The site on CcmA, a bacterial cell shape protein, posed a mixed chemical problem. Its loops set leucine, valine and proline beside charged and polar side chains, so a binder had to cover greasy surface without stranding the polar groups around it.

The target sequence: MKSESDLKIEKLLKKGVKIPNPESIEIGPEVDTNRISGDGVVIYSGCKIFGRSMLILQGSILGYEGPVTIESCQIGPHVELKGGFFRNAVFLKKSSMGSGANVREGTILEEESSGRPPRL

The starting nanobody: QVQLVESGGGSVQAGGSLRLSCAASGNTLSGYVTGWFRQAPGKEREGVAALMAIFEVTYYADSVKGRFTVSLDNAKNTVYLQMNSLKPEDTALYYCAAVSDLLGLPGLEASDYDYWGQGTQVTVSA

Co-folded model of the target and the binder:
Amino acid sequence: MKSESDLKIEKLLKKGVKIPNPESIEIGPEVDTNRISGDGVVIYSGCKIFGRSMLILQGSILGYEGPVTIESCQIGPHVELKGGFFRNAVFLKKSSMGSGANVREGTILEEESSGRPPRL
Amino acid sequence: QVQLVESGGGSVQAGGSLRLSCAASGNTLSGYVTGWFRQAPGKEREGVAALMAIFEVTYYADSVKGRFTVSLDNAKNTVYLQMNSLKPEDTALYYCAAVSDLLGLPGLEASDYDYWGQGTQVTVSA
Repeated sequence: MKSESDLKIEKLLKKGVKIPNPESIEIGPEVDTNRISGDGVVIYSGCKIFGRSMLILQGSILGYEGPVTIESCQIGPHVELKGGFFRNAVFLKKSSMGSGANVREGTILEEESSGRPPRL
Repeated sequence: QVQLVESGGGSVQAGGSLRLSCAASGNTLSGYVTGWFRQAPGKEREGVAALMAIFEVTYYADSVKGRFTVSLDNAKNTVYLQMNSLKPEDTALYYCAAVSDLLGLPGLEASDYDYWGQGTQVTVSA
């Protein structure tokens, strides 16, 4: 019997999302797979994705260096979240966050940002 | 609140080009999703193009991909629809629409938009 997370993962794979280890990731029940692009998106091992407002645009990469847990974030194109925890944040195109980052509510990260997010 | 006024419509022969403008007042479009819709006589309104300004992401209906381009001029607070290689089936009343909430993919559903212009007519003769 397939879980709701498993069914969502299958939809993402079918639309072109690259998930090297599909059994290792979790997609929450409120996540709308229509809001996750199938073009160039990669979700690496151990990532957990939650929240109704979750948005992931083309070319974005989650969890290359370690698992990403992410909730209700708006992820612009070509964003790289290398590992860590992110909640209620907006990531503009081509922004990047390193491993172990913890981004708190209300943060907007700009195109040229890298490294640790500012604390607000 | 944003108010939208379209312009740039007109008559053109097939193969020609037109640029539609949608000038906004009351708020800046940089915080909005902007869409172009069209309605031909006797047909349902359909989404043509959309722009998520904050992310610089565009969407196009399959029927116009490669021919139409949507863009935003922040200084003029105006979104454009550049229409190239026009066909008679592009004849329609064209509407600009906007919404401040973030929308997922795709951005071509009319019911997702809160603010609408009155429309500008495009007529493409054979």

All structures and effects on binding described here were computed, and none was measured. Residues are numbered sequentially along each chain, not by an antibody scheme. Replacements were always in the nanobody, and each design was compared with the baseline, the best one up to that point.

The first design combined G104E and L105Y in CDR3, where Gly104 grazed the target's Arg35 and Leu105 rested on its Leu57. The predicted effect was negative. No reliable pose emerged, so neither larger side chain could be singled out.

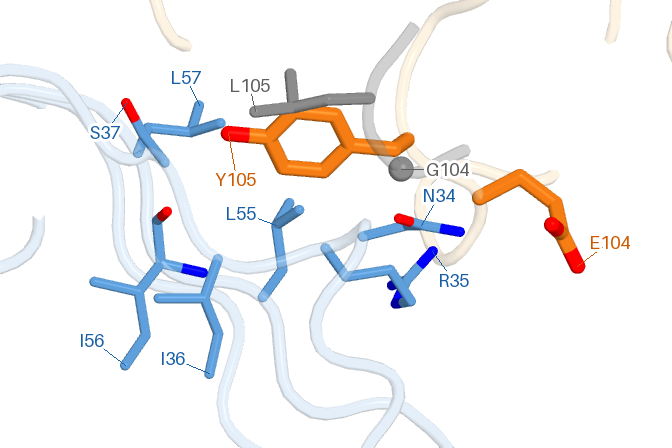
G104E and L105Y are overlaid on the earlier pose near Asn34, Arg35 and Leu57, with old side chains gray, new ones orange and target residues blue. Only one of the repeated predictions is pictured each time, with dashes for its possible hydrogen bonds; a bond that most other predictions lack is treated as absent in the text.

F55P came with L102I. In CDR2, Phe55 lay against the target's Leu55, Leu57, Gln74, Gly76, Pro77, Val90 and Leu92, while Leu102 in CDR3 only brushed target Gln74. Computed binding went down, and the placement was uncertain. Proline probably could not cover the ring's broad footprint.

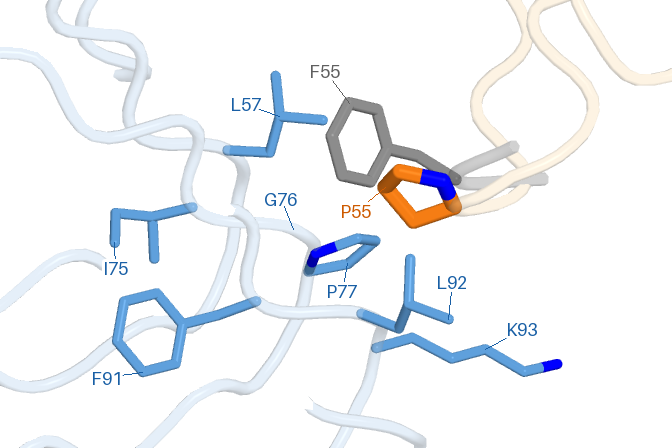
F55P is overlaid on the earlier pose near target Leu57, Pro77 and Leu92.

F55A removed that ring while G104S added a small polar group beside target Arg35. The pair was predicted to weaken binding. It gave no dependable pose, plausibly because a methyl group left the hydrophobic patch bare.

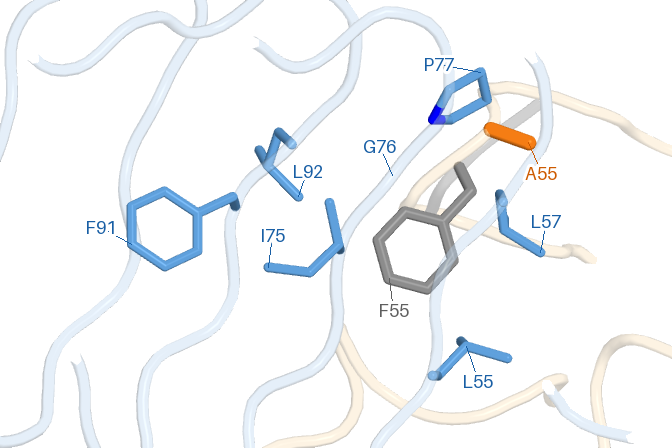
F55A is shown with target Leu55, Leu57, Pro77 and Leu92.

F55W put a larger aromatic on the same patch, with L102I beside target Gln74. This was predicted to be harmful, and the complex was poorly defined. The indole may have fitted badly, though it was not tested alone.

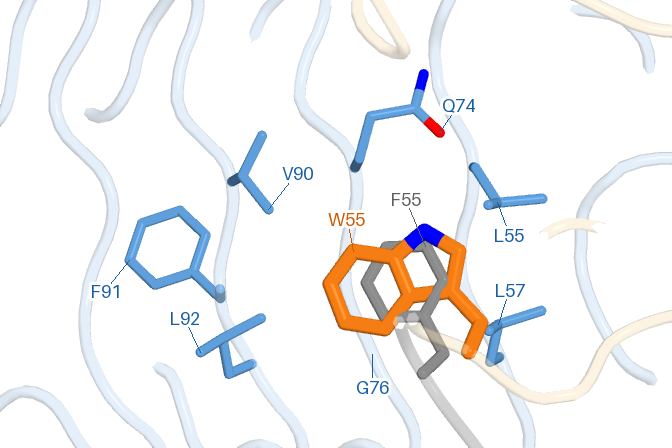
F55W is shown with target Leu55, Leu57, Val90 and Leu92.

Another design paired F55W with L105I, altering two residues that touched target Leu57. Computed binding fell, with no trustworthy pose. Both replacements kept hydrophobic character, which suggested that shape mattered too.

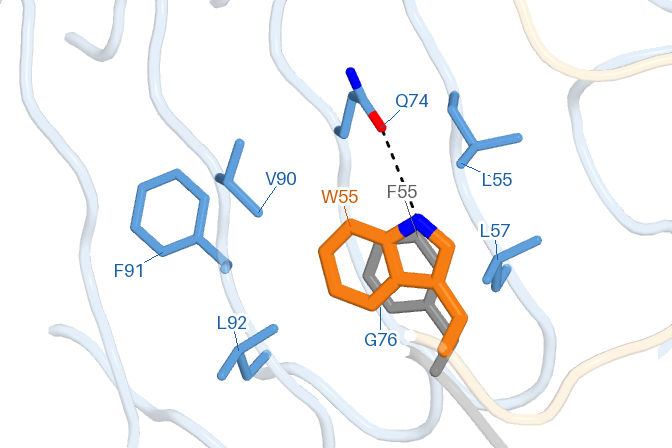
F55W is shown among target Leu57, Gln74, Gly76 and Val90.

Y59K and L102F changed peripheral residues that made only glancing contact with target Leu57 and Gln74, respectively. They were predicted to impair binding. The pose was unresolved, and such light original contacts did not explain the loss.

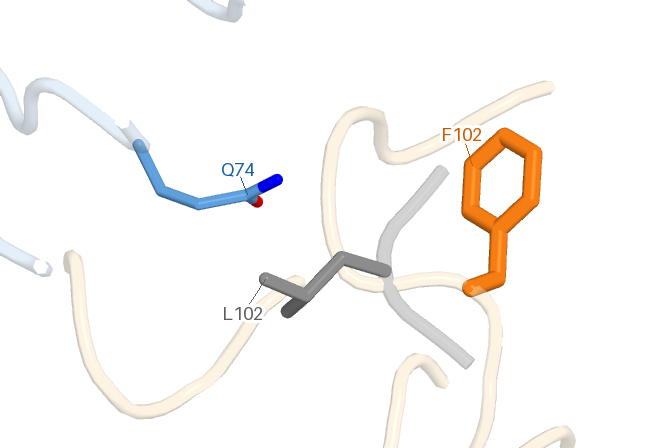
L102F is overlaid on the earlier pose beside target Gln74.

V57H replaced a valine nestled against target Leu57 and Pro77, and L102K placed a charge near target Gln74. The predicted effect was negative, again without a credible pose. Histidine may have been too bulky or polar for the valine's neighbors.

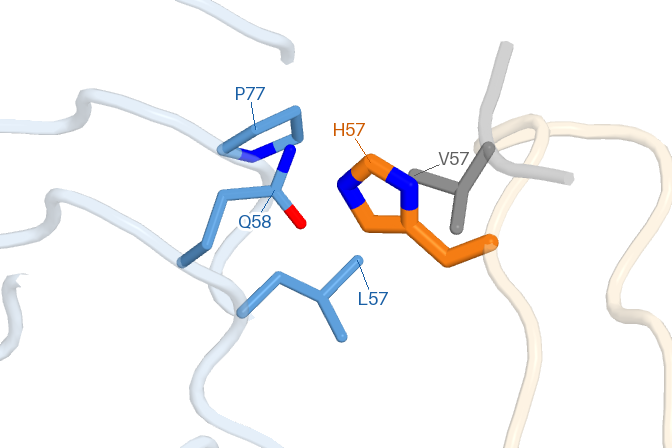
V57H is shown with target Leu57, Gln58 and Pro77.

G104Y and L105M revisited the residues next to target Arg35 and Leu57. Together they were predicted to be harmless, but brought no clear gain. With the pose uncertain, this was weak evidence of tolerance, and the starting nanobody remained the baseline.

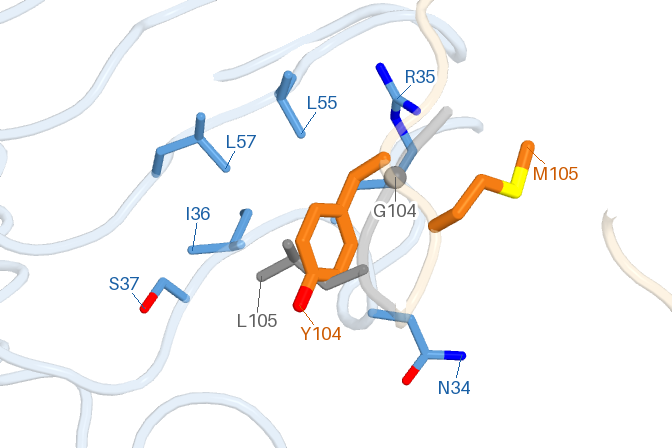
G104Y and L105M are shown with target Asn34, Arg35, Ser37 and Leu57.

S100A and L103R changed a CDR3 serine with no persistent target contact and a leucine that skimmed target Arg35. Computed binding went up sharply, and both entered the baseline. Ala100 still made no steady contact, and Arg103 only grazed target Asp32 and Arg35, but the pose shifted. The binder's Met52 now packed against target Leu57, Leu102 formed a backbone hydrogen bond to target Arg35, and Leu105 paired its backbone with that of target Asn34. This reseating probably underlay the gain, although neither replacement could take sole credit.

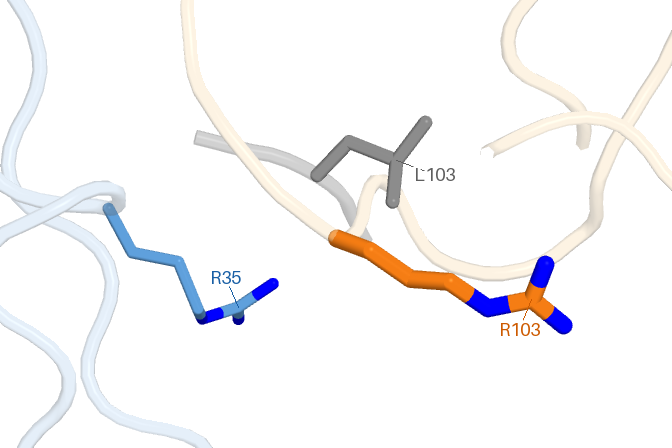
L103R is shown beside target Arg35, with the earlier binder superimposed on the variant's pose.

F55W was then combined with V57I, enlarging both the ring on the hydrophobic patch and the valine on target Pro77. The pair was predicted to weaken binding greatly. No reliable pose remained, perhaps because CDR2 had little room for extra bulk.

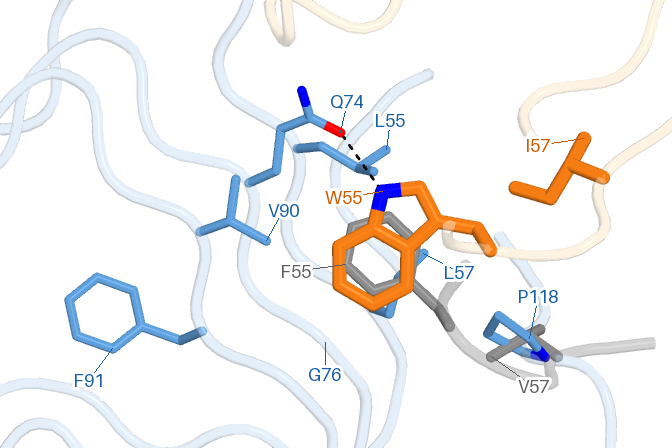
F55W and V57I are shown with target Leu55, Leu57, Gln74 and Val90.

G104E and E109K replaced the glycine lightly touching target Asn34 and Arg35, and a glutamate with no lasting target contact. They were predicted to improve binding and were carried forward. Glu104 packed against target Asn34, Lys109 had no steady partner, and the binder's Glu56 added packing to its salt bridge with target Lys93. Glutamate plausibly suited this polar edge. Its earlier setback may have reflected its partner L105Y or the older pose.

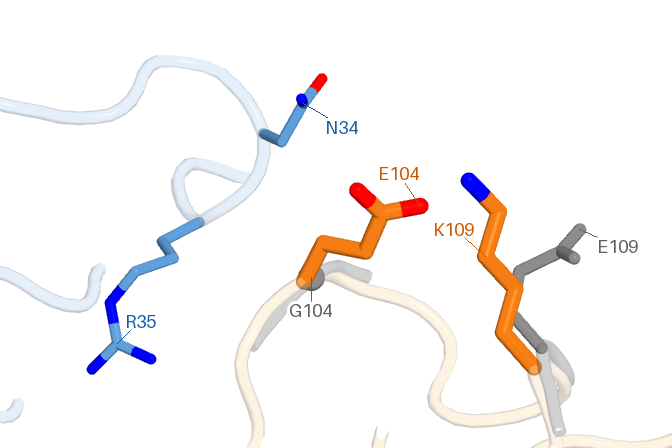
G104E and E109K are shown with target Asn34 and Arg35.

F55L and L105Y altered the ring on the patch and a leucine that now lay against target Arg35, Ile36, Ser37 and Leu57 while hydrogen-bonding to Asn34. The predicted effect was strongly negative, and the placement became uncertain. Disturbing both of the broadest contacts was probably too much.

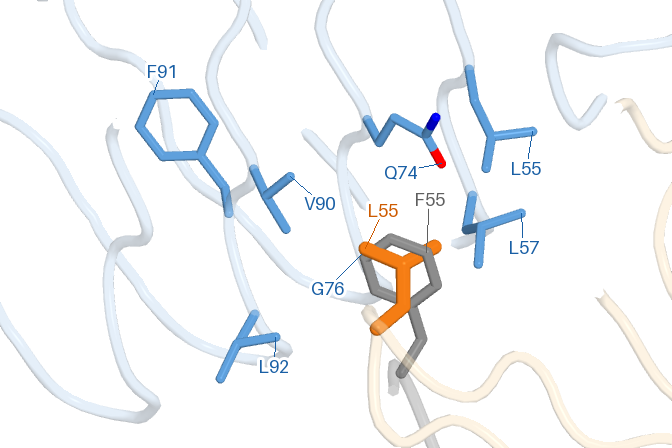
F55L is shown with target Leu55, Leu57, Val90 and Leu92.

I54F enlarged the residue resting on target Leu92, while F55R put a charge in place of the neighboring ring. Computed binding dropped steeply, with no convincing pose. Burying arginine among leucines would be costly, which offered a likely explanation.

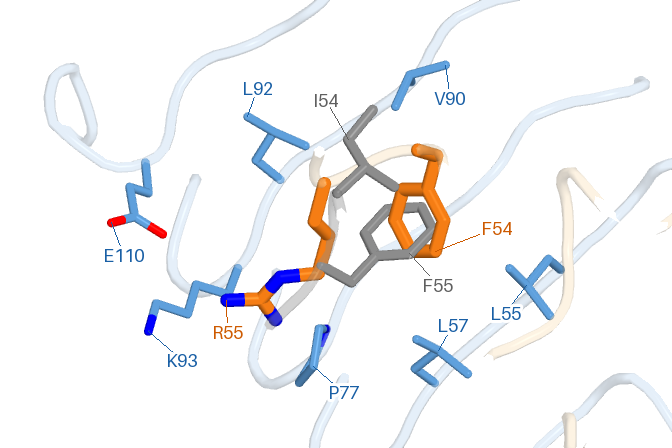
I54F and F55R are shown with target Leu55, Leu57, Leu92 and Lys93.

F55W returned with V57L, at the positions covering the patch and target Pro77. This was predicted to be very harmful. The complex was again ill defined, consistent with crowding in CDR2.

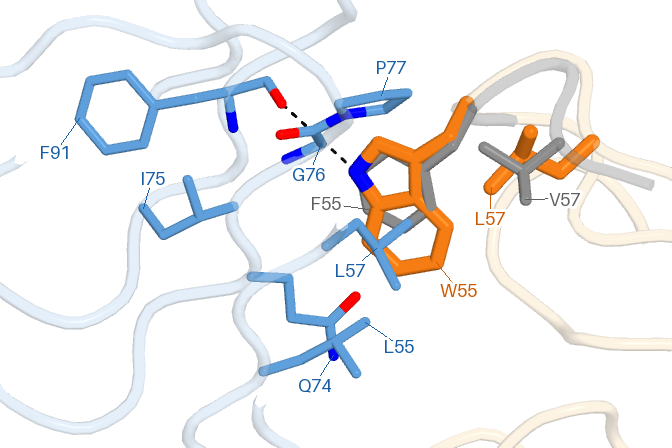
F55W and V57L are shown with target Leu55, Leu57, Gly76 and Pro77.

I54Y and E56L replaced the isoleucine on target Leu92 and the glutamate paired with target Lys93. They were predicted to impair binding. Tyr54 reached target Val90 as well as Leu92, but Leu56 hardly met the lysine. The lost salt bridge probably outweighed the added packing.

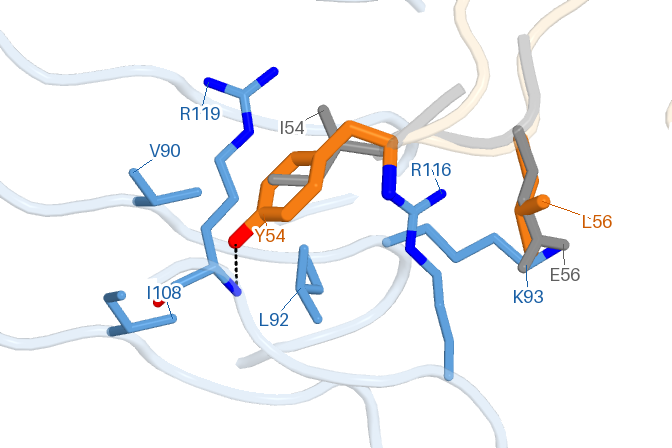
I54Y and E56L are shown with target Val90, Leu92 and Lys93.

D101N changed an aspartate without steady target contact, and L105Y replaced the leucine lying along target Asn34 to Ser37 and against Leu57. Computed binding went far down. Asn101 found no partner, and Tyr105 kept only target Leu57, losing the backbone hydrogen bond. The binder's Glu56 also lost its packing on target Lys93. Tyrosine, unfavorable in every design containing it here, seemed too large to let CDR3 seat closely.

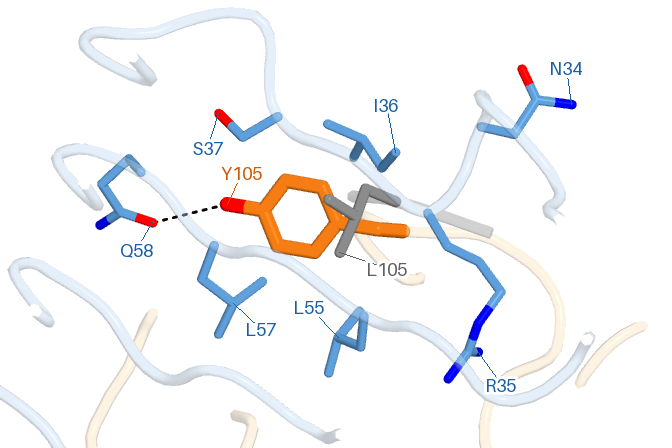
L105Y is shown with target Asn34, Arg35, Ile36, Ser37 and Leu57.

M52W and L102M changed the methionine on target Leu57 and the leucine whose backbone bonded to target Arg35. The predicted effect was negative. Met102 kept that bond, and Arg103 and Glu104 gained hydrogen bonds to target Arg35 and Asn34, respectively. However, Trp52 packed on target Leu55 instead of Leu57, and Ile54 lost its hold on target Leu92. The indole may have displaced CDR2 at a cost the new bonds could not repay.

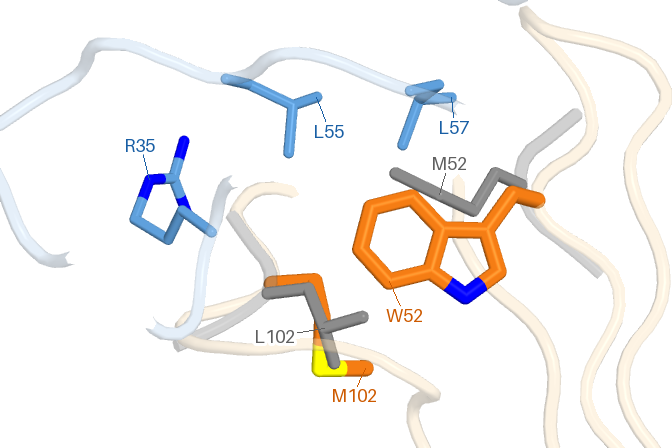
M52W and L102M are shown with target Arg35, Leu55 and Leu57.

V33T altered a CDR1 valine with no persistent target contact, and I54L moved the branch of the side chain on target Leu92. The pair was predicted to strengthen binding and was kept. Thr33 made no steady contact and Leu54 still packed on target Leu92, so the contacts did not explain the gain.

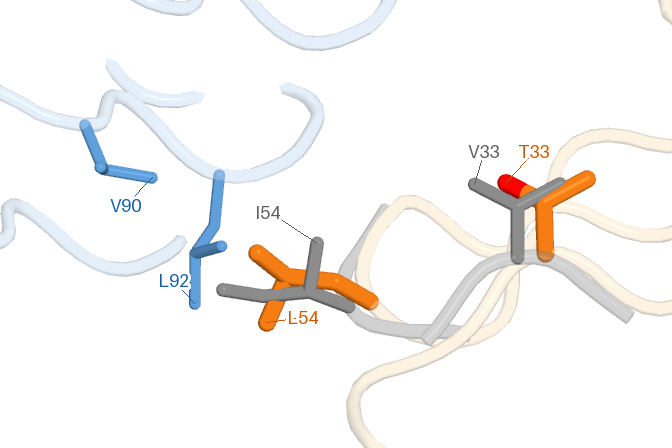
V33T and I54L are shown with target Val90 and Leu92.

That design was the best overall, carrying V33T, I54L, S100A, L103R, G104E and E109K. Its interface was modelled with confidence, and its predicted binding was far better than at the start.

The final sequence: QVQLVESGGGSVQAGGSLRLSCAASGNTLSGYTTGWFRQAPGKEREGVAALMALFEVTYYADSVKGRFTVSLDNAKNTVYLQMNSLKPEDTALYYCAAVADLRELPGLKASDYDYWGQGTQVTVSA

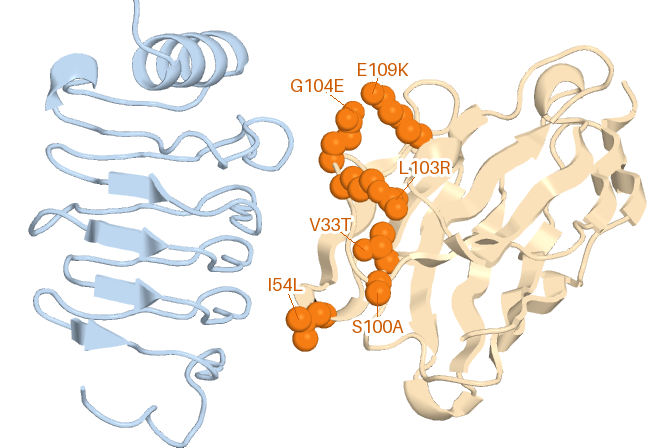
The whole final complex is shown with the target pale blue, the binder pale orange and side chains that differ from the start as orange spheres.

For this target, the predictions favored a compact hydrophobic CDR2 centered on Phe55, covering the target's Leu55, Leu57, Pro77, Val90 and Leu92. Every design that replaced this ring fared worse, although each also carried another replacement. Around it, the favored side chains were Met52 on target Leu57, Leu54 on target Leu92, a small Val57 against target Gln58 and Pro77, and an acidic Glu56 paired with target Lys93.

In CDR3, the predictions favored backbone hydrogen bonds from positions 102 and 105 to target Arg35 and Asn34, with Leu105 packed along that loop and Glu104 against target Asn34. That backbone arrangement arrived with Ala100 and Arg103 together. The predictions argued against larger side chains at binder positions 52 and 57, tyrosine at 105, and giving up the salt bridge for more hydrophobic contact.